# Fitting a minibinder to a helix-turn-helix protein

The surface this binder covers is built from short stretches of helix and the loops beside them, mixing nonpolar side chains with acidic and other polar ones. It belongs to a helix-turn-helix protein from Xanthobacteraceae, and the sequence may represent just one domain.

Target: MQFPPVSVRQIAAACALLGLTRSELSARAGVEDAILAGLDRAPPDDILIETLRQTLEAAGVDFIDGGAPGVRLRPPPEGLRADQLNASNDG

Starting minibinder, 68 residues: SEAEVEKALKELKGKSKEELRRIFLKNMPPLRAAAEAASGPAAEKLAEIIRVVHASSNLSEVIKILNQ

Folding the sequences together gives this model.
């Protein structure tokens, strides 16, 4: 079973985009703060990473997979394009 | 609901470590939601299992909790 890899750096970037502190991520994800503090030192387990990914996606980010990994704020619903004036950010 | 959490715990109890890992990878959001939505001994047990999984992925400890 494979999941797209999400790196600790992508998680940090997602938090920065959302303005979430580590404590806020801890509360939202249901993951102890001490565990989050240790992410930089050792690769976390896949299950922990997936929980953090899902929490941050629910908060409004997309993790970009493939050859150019990254993270961005979730775009508006499909059907709106940049070359057409998007509906206002009502979703 | 508490009944759905009890059913989930019974399903988990019969699984190997490898099966549990796959289940948690695929199903953590509904499991977490179920534990948070219910209040009772089954919900408390599921919440403890989830905490153990996130802290260490110690599936031996998860099996121990499931057998309590």
């Amino acid at each position: 079973m494979q999941f797209p890899p999400v790196s600790v750096r992508q998680i940090a970037a997602a938090c920065a985009l959302l303005g979430l502190t580590r404590s806020e991520l801890s509360a939202r994800a249901g993951v102890e703060d001490a565990i989050l503090a240790g992410l930089d030192r050792a690769p976390p387990d896949d299950i922990l990473i997936e929980t953090l990914r899902q929490t941050l996606e629910a908060a409004g980010v997309d993790f970009i997979d493939g050859g150019a990994p990254g993270v961005r704020l979730r775009p508006p619903p499909e059907g709106l394009r940049a070359d057409q004036l998007n509906a206002s950010n009502d979703g | 609901s508490e009944a759905e959490v009890e059913k989930a715990l019974k399903e988990l109890k019969g699984k190997s470590k490898e099966e549990l890992r796959r289940i948690f990878l695929k199903n953590m959001p509904p499991l977490r939601a179920a534990a948070e939505a219910a209040s009772g001994p089954a919900a408390e047990k599921l919440a403890e299992i989830i905490r153990v999984v996130h802290a260490s992925s110690n599936l031996s400890e998860v099996i121990k909790i499931l057998n309590q």

Every structure here is computed, as is every gain, loss or tie; nothing is measured. Each design mutates the baseline, the best design so far. Residues belong to the binder unless labelled as the target's.

## M28T and S57I

M28 sits in helix 2 and S57 in a loop. The starting design has no reliable placement on the target, so their contacts are unknown. Do these mutations leave predicted affinity intact?

Prediction: No, it drops. The variant cannot be placed reliably either, leaving the cause open.

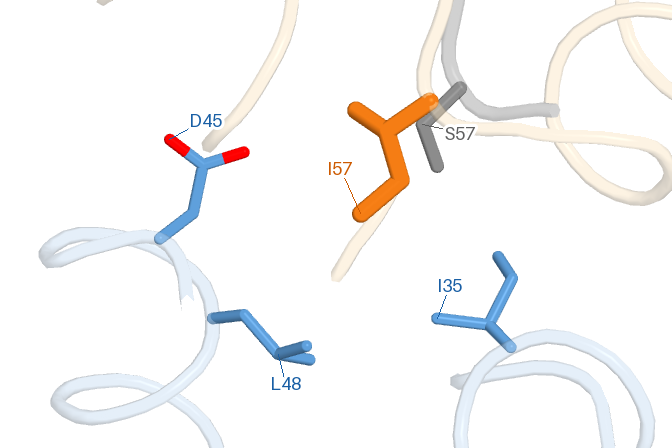
S57I near target I35, D45 and L48, with the old binder overlaid on the new pose (old side chain gray, new orange, target residues blue). In every panel, a dashed line is a polar contact in that particular model; the text follows the consensus of the predictions, so the two can differ.

## M28F and V53I

Position 28 becomes aromatic, while V53 in helix 3 gains a carbon. Does this variant lose predicted affinity?

Prediction: Yes, it does. Again, there are no trustworthy contacts to explain why.

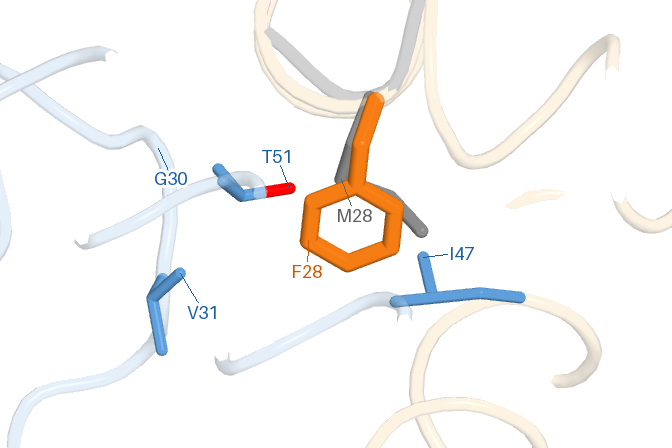
M28F near target G30, V31, I47 and T51, with the old binder overlaid on the new pose.

## R22K and R32H

Both arginines lie in helix 2, with no known partners. How does replacing them compare with the baseline?

Prediction: It probably does far better, and becomes the baseline. The binder now has a defined pose, with H32 hydrogen bonding to the backbone of target A27 and resting against target A29 and G30. K22 makes no lasting contact. A compact ring may suit these small residues, though neither mutation is tested alone.

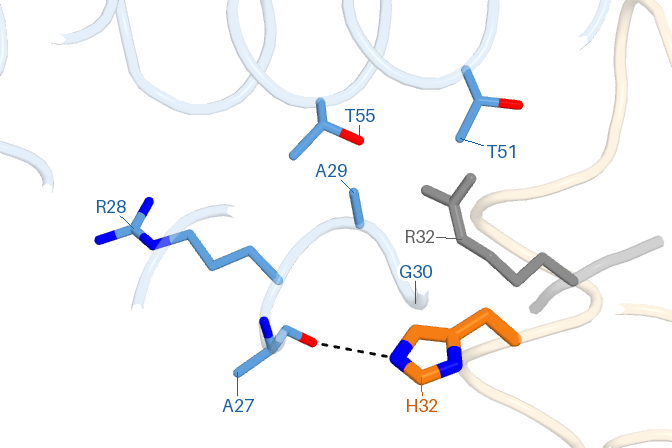
R32H beside target A27, R28, A29, G30, T51 and T55.

## P29L and S57G

P29 in helix 2 lies against target T51 and Q54, and S57 hydrogen bonds to target D45. Is predicted affinity unchanged by this pair?

Prediction: No, it actually increases, and both mutations are kept. L29 retains proline's partners and adds target A29, plausibly filling the surface better. G57 only grazes target D45. Elsewhere, K26 loses its backbone hydrogen bond to target Q54, and H32 its contact with target A29.

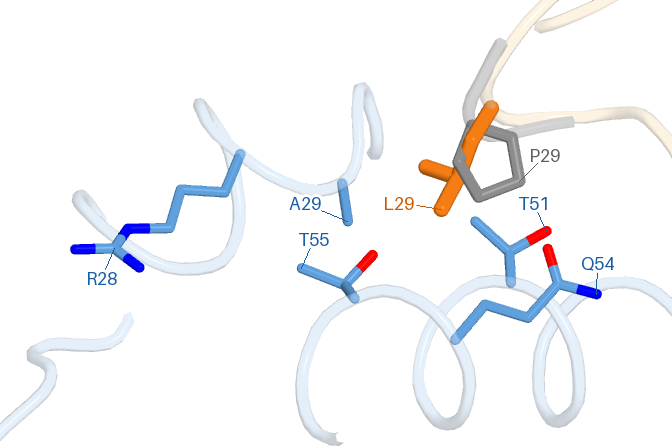
P29L beside target R28, A29, T51, Q54 and T55.

## L25V and R51Y

L25 in helix 2 contacts target D46, I47 and E50, while R51 in helix 3 leans on target E32. Does the variant give up predicted affinity?

Prediction: No, it is about the same, and the baseline stays. V25 only brushes the target, while Y51 meets target E32 and I35. A loss and a gain may cancel.

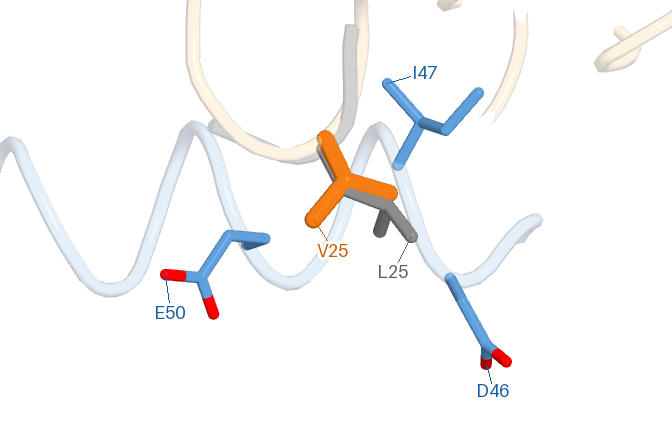
L25V beside target D46, I47 and E50.

## L25W and G57H

Rings replace L25, which lies across target D46, I47 and E50, and G57, which skims target D45. How does this design measure up?

Prediction: It probably falls far below the baseline. No dependable pose remains. Tryptophan may be too bulky here, but histidine could also contribute.

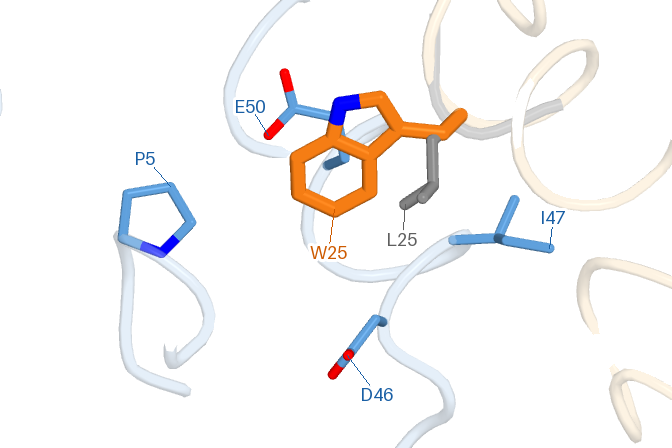
L25W near target P5, D46, I47 and E50, with the variant overlaid on the earlier pose.

## R21F and R51F

R21 in helix 2 forms a salt bridge with target D45 and touches target I47; R51 contacts target E32. Does predicted affinity survive two phenylalanines?

Prediction: No, it drops sharply, and the placement becomes uncertain. Removing two positive charges beside acidic target residues is a likely cause.

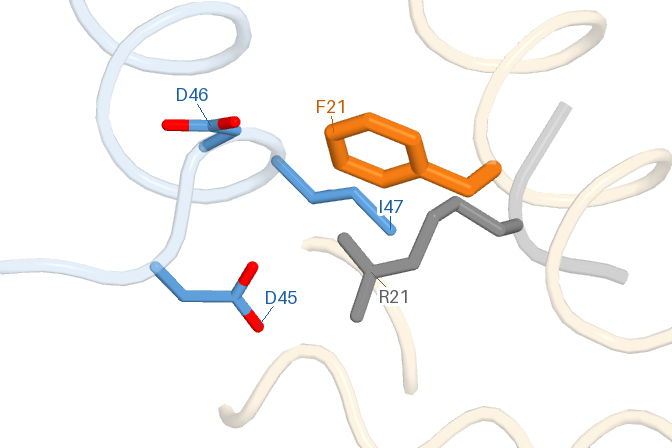
R21F beside target D45, D46 and I47.

## L25Q and V53W

L25 and V53 both press on target I47, from different helices. Does this variant lose modelled affinity?

Prediction: Yes, a great deal. The binder adopts another pose, where Q25 grazes target S26, A27, G30 and V31, and W53 grazes target R28. Added polarity and bulk may spoil the nonpolar fit around target I47.

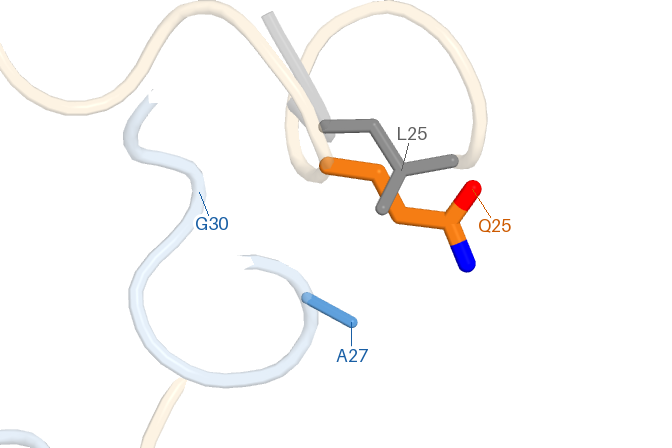
L25Q near target A27 and G30, with the old binder overlaid on the new pose.

## A3P and R51N

A3 in helix 1 has no persistent target contact, and R51 rests on target E32. How does this pair fare against the baseline?

Prediction: It probably does better, and both mutations carry forward. P3 also stays off the target, and N51 only brushes target E32 and I35. These contacts do not explain the gain.

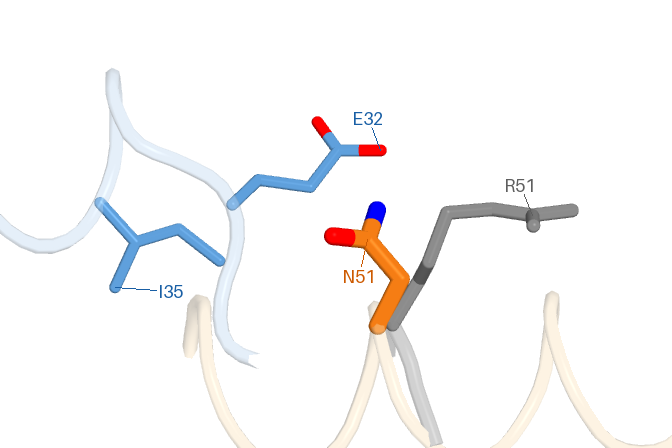
R51N beside target E32 and I35.

## R21K and M28F

In this baseline, R21 forms salt bridges with target D45 and D46, and M28 sits against target I47 and T51. Do the mutations preserve predicted affinity?

Prediction: No, it falls steeply, with no reliable pose. Lysine keeps the charge but may not span both aspartates, and a rigid ring may fit less well than flexible methionine.

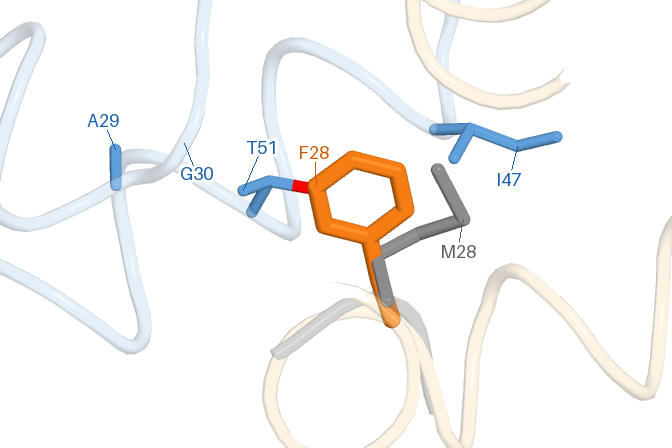
M28F beside target A29, G30, I47 and T51.

## H32R and G57S

H32 rests on target G30, and G57 lightly touches target D45. Does restoring both starting residues cost predicted affinity?

Prediction: Yes, heavily. Yet R32 hydrogen bonds to the backbone of target A27 and R28, and S57 to target D45, while L29 loses target A29. The contacts offer no clear explanation, but exposed hydrogen bonds compete with water and need not add stability.

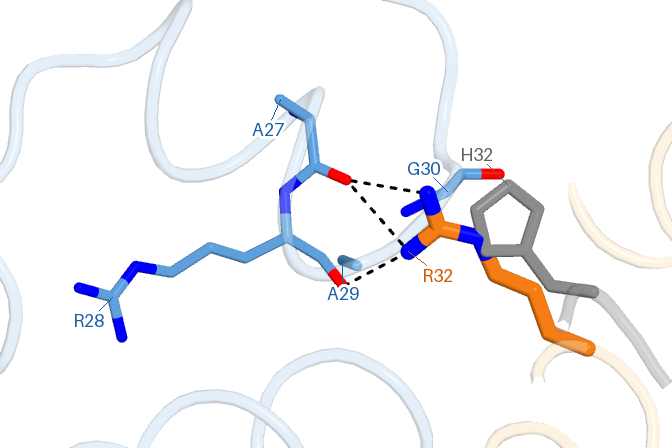
H32R beside target A27, R28, A29 and G30.

## N51K and H54K

N51 skims target E32 and I35. H54, also in helix 3, nestles against target V31, L48 and T51, hydrogen bonding to the threonine. How do two lysines compare with the baseline?

Prediction: They probably do far worse. The pose is no longer credible, perhaps because lysine puts a charge into histidine's largely nonpolar niche, though N51K may share the blame.

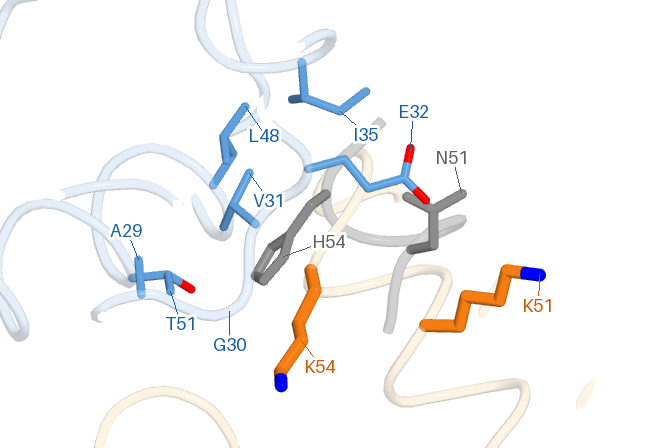
H54K and N51K beside target A29, G30, V31, E32, I35, L48 and T51.

## F24V and V53I

F24 in helix 2 and V53 both contact target I47. Does predicted affinity hold when one shrinks and the other grows?

Prediction: No, it drops greatly, and the binder cannot be placed with confidence. Both replacements are nonpolar, which suggests that shape matters here too.

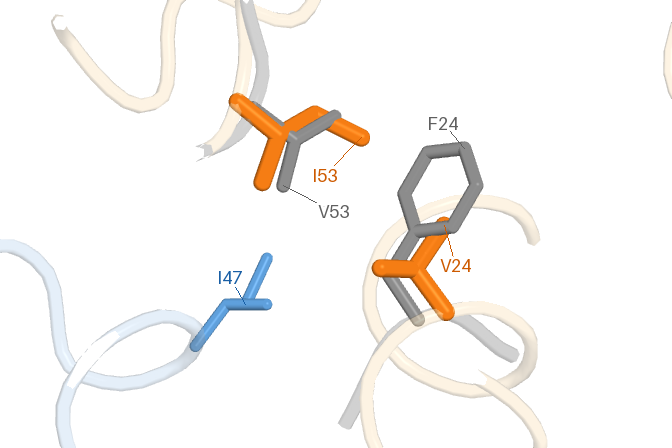
V53I and F24V around target I47, with the variant overlaid on the earlier pose.

## R21Q and M28G

R21 pairs with target D45 and D46, while M28 covers target I47 and T51. Does this variant lose computed affinity?

Prediction: Yes, by a wide margin, leaving no dependable pose. Glutamine cannot form salt bridges, and glycine removes a side chain and may loosen the helix. Either could be responsible.

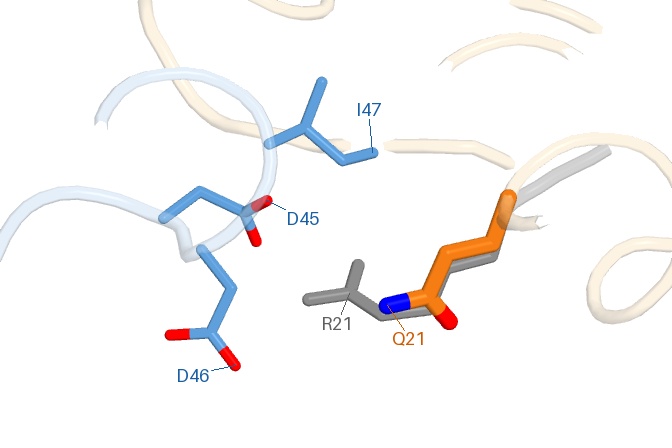
R21Q near target D45, D46 and I47, with the variant overlaid on the earlier pose.

## L25V and S56L

L25 contacts target D46, I47 and E50, and its backbone hydrogen bonds to target Q54. Loop residue S56 grazes target D45. Where does this design stand against the baseline?

Prediction: Probably far below it. V25 keeps all those partners but target D46, L56 has no stable contact, and N51 gains a hydrogen bond to target E32. L25V is tolerated alongside R51Y, so suspicion falls on S56L, although tyrosine could mask a cost of valine.

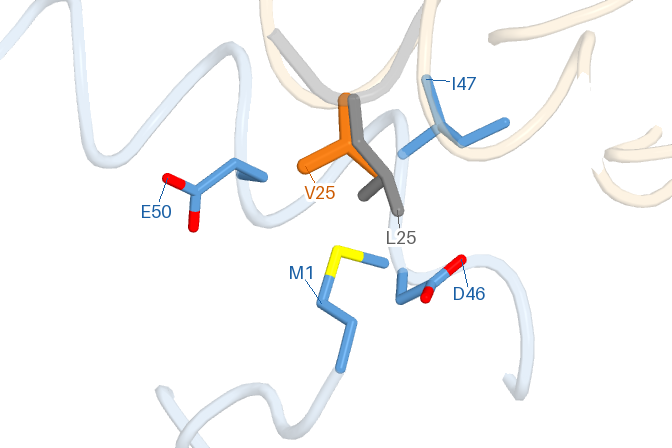
L25V beside target M1, D46, I47 and E50.

## R21N and F24M

R21 and F24 both touch target I47, and R21 also bridges target D45 and D46. Do these mutations leave expected affinity intact?

Prediction: No, it plunges, and the pose becomes unreliable. Losing arginine's charge and reach, phenylalanine's broad face, or both could account for it.

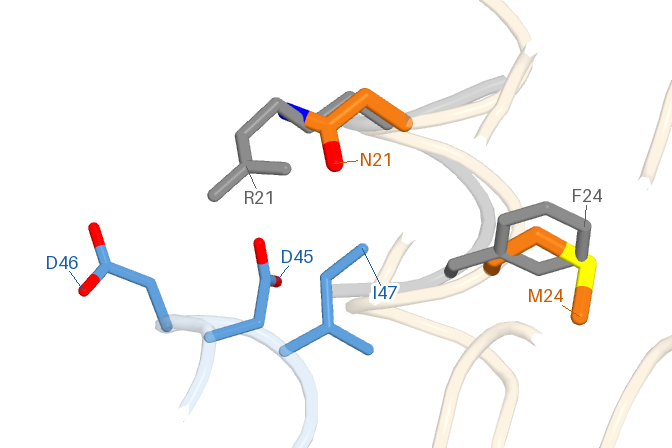
R21N and F24M near target D45, D46 and I47, with the variant overlaid on the earlier pose.

## M28I and I50S

M28 lies on target I47 and T51, while I50 in helix 3 just reaches target G30. Does the variant lose predicted affinity?

Prediction: Yes, the loss is large. I28 keeps only target T51, S50 still grazes target G30, and H54 picks up target I35 and I47. Isoleucine may lack methionine's reach, or serine may weaken the binder's own packing.

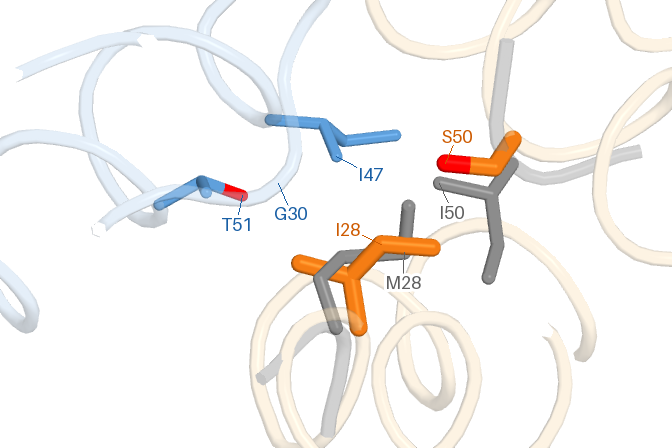
M28I and I50S beside target G30, I47 and T51.

## The best design: A3P, R22K, P29L, R32H, R51N and S57G

With these mutations, the binder is predicted to do far better than the start, and its modelled interface is confident.

Final sequence: SEPEVEKALKELKGKSKEELRKIFLKNMLPLHAAAEAASGPAAEKLAEIINVVHASGNLSEVIKILNQ

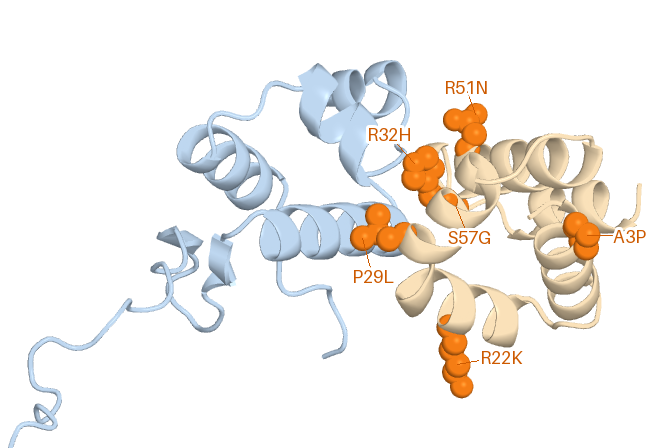
The final complex, with the target pale blue, the binder pale orange and side chains that differ from the start as orange spheres.

## What this target wants

The predictions favor a nonpolar cluster around target I47, made of F24, L25, M28 and V53, with R21 alongside to pair with target D45 and D46. Further along helix 2, they favor leucine at 29, against target A29, T51 and Q54, and a compact histidine at 32, over target G30. From helix 3, H54 supplies both packing and a hydrogen bond to target T51, while the small A55 meets target I35.

Because the mutations come in pairs, lessons about single positions are inferences. Still, the predictions argue against replacing R21 or M28, reshaping the nonpolar cluster with bulky or polar residues, and putting lysine at 54. They also give no reason to prefer a design merely because it adds hydrogen bonds.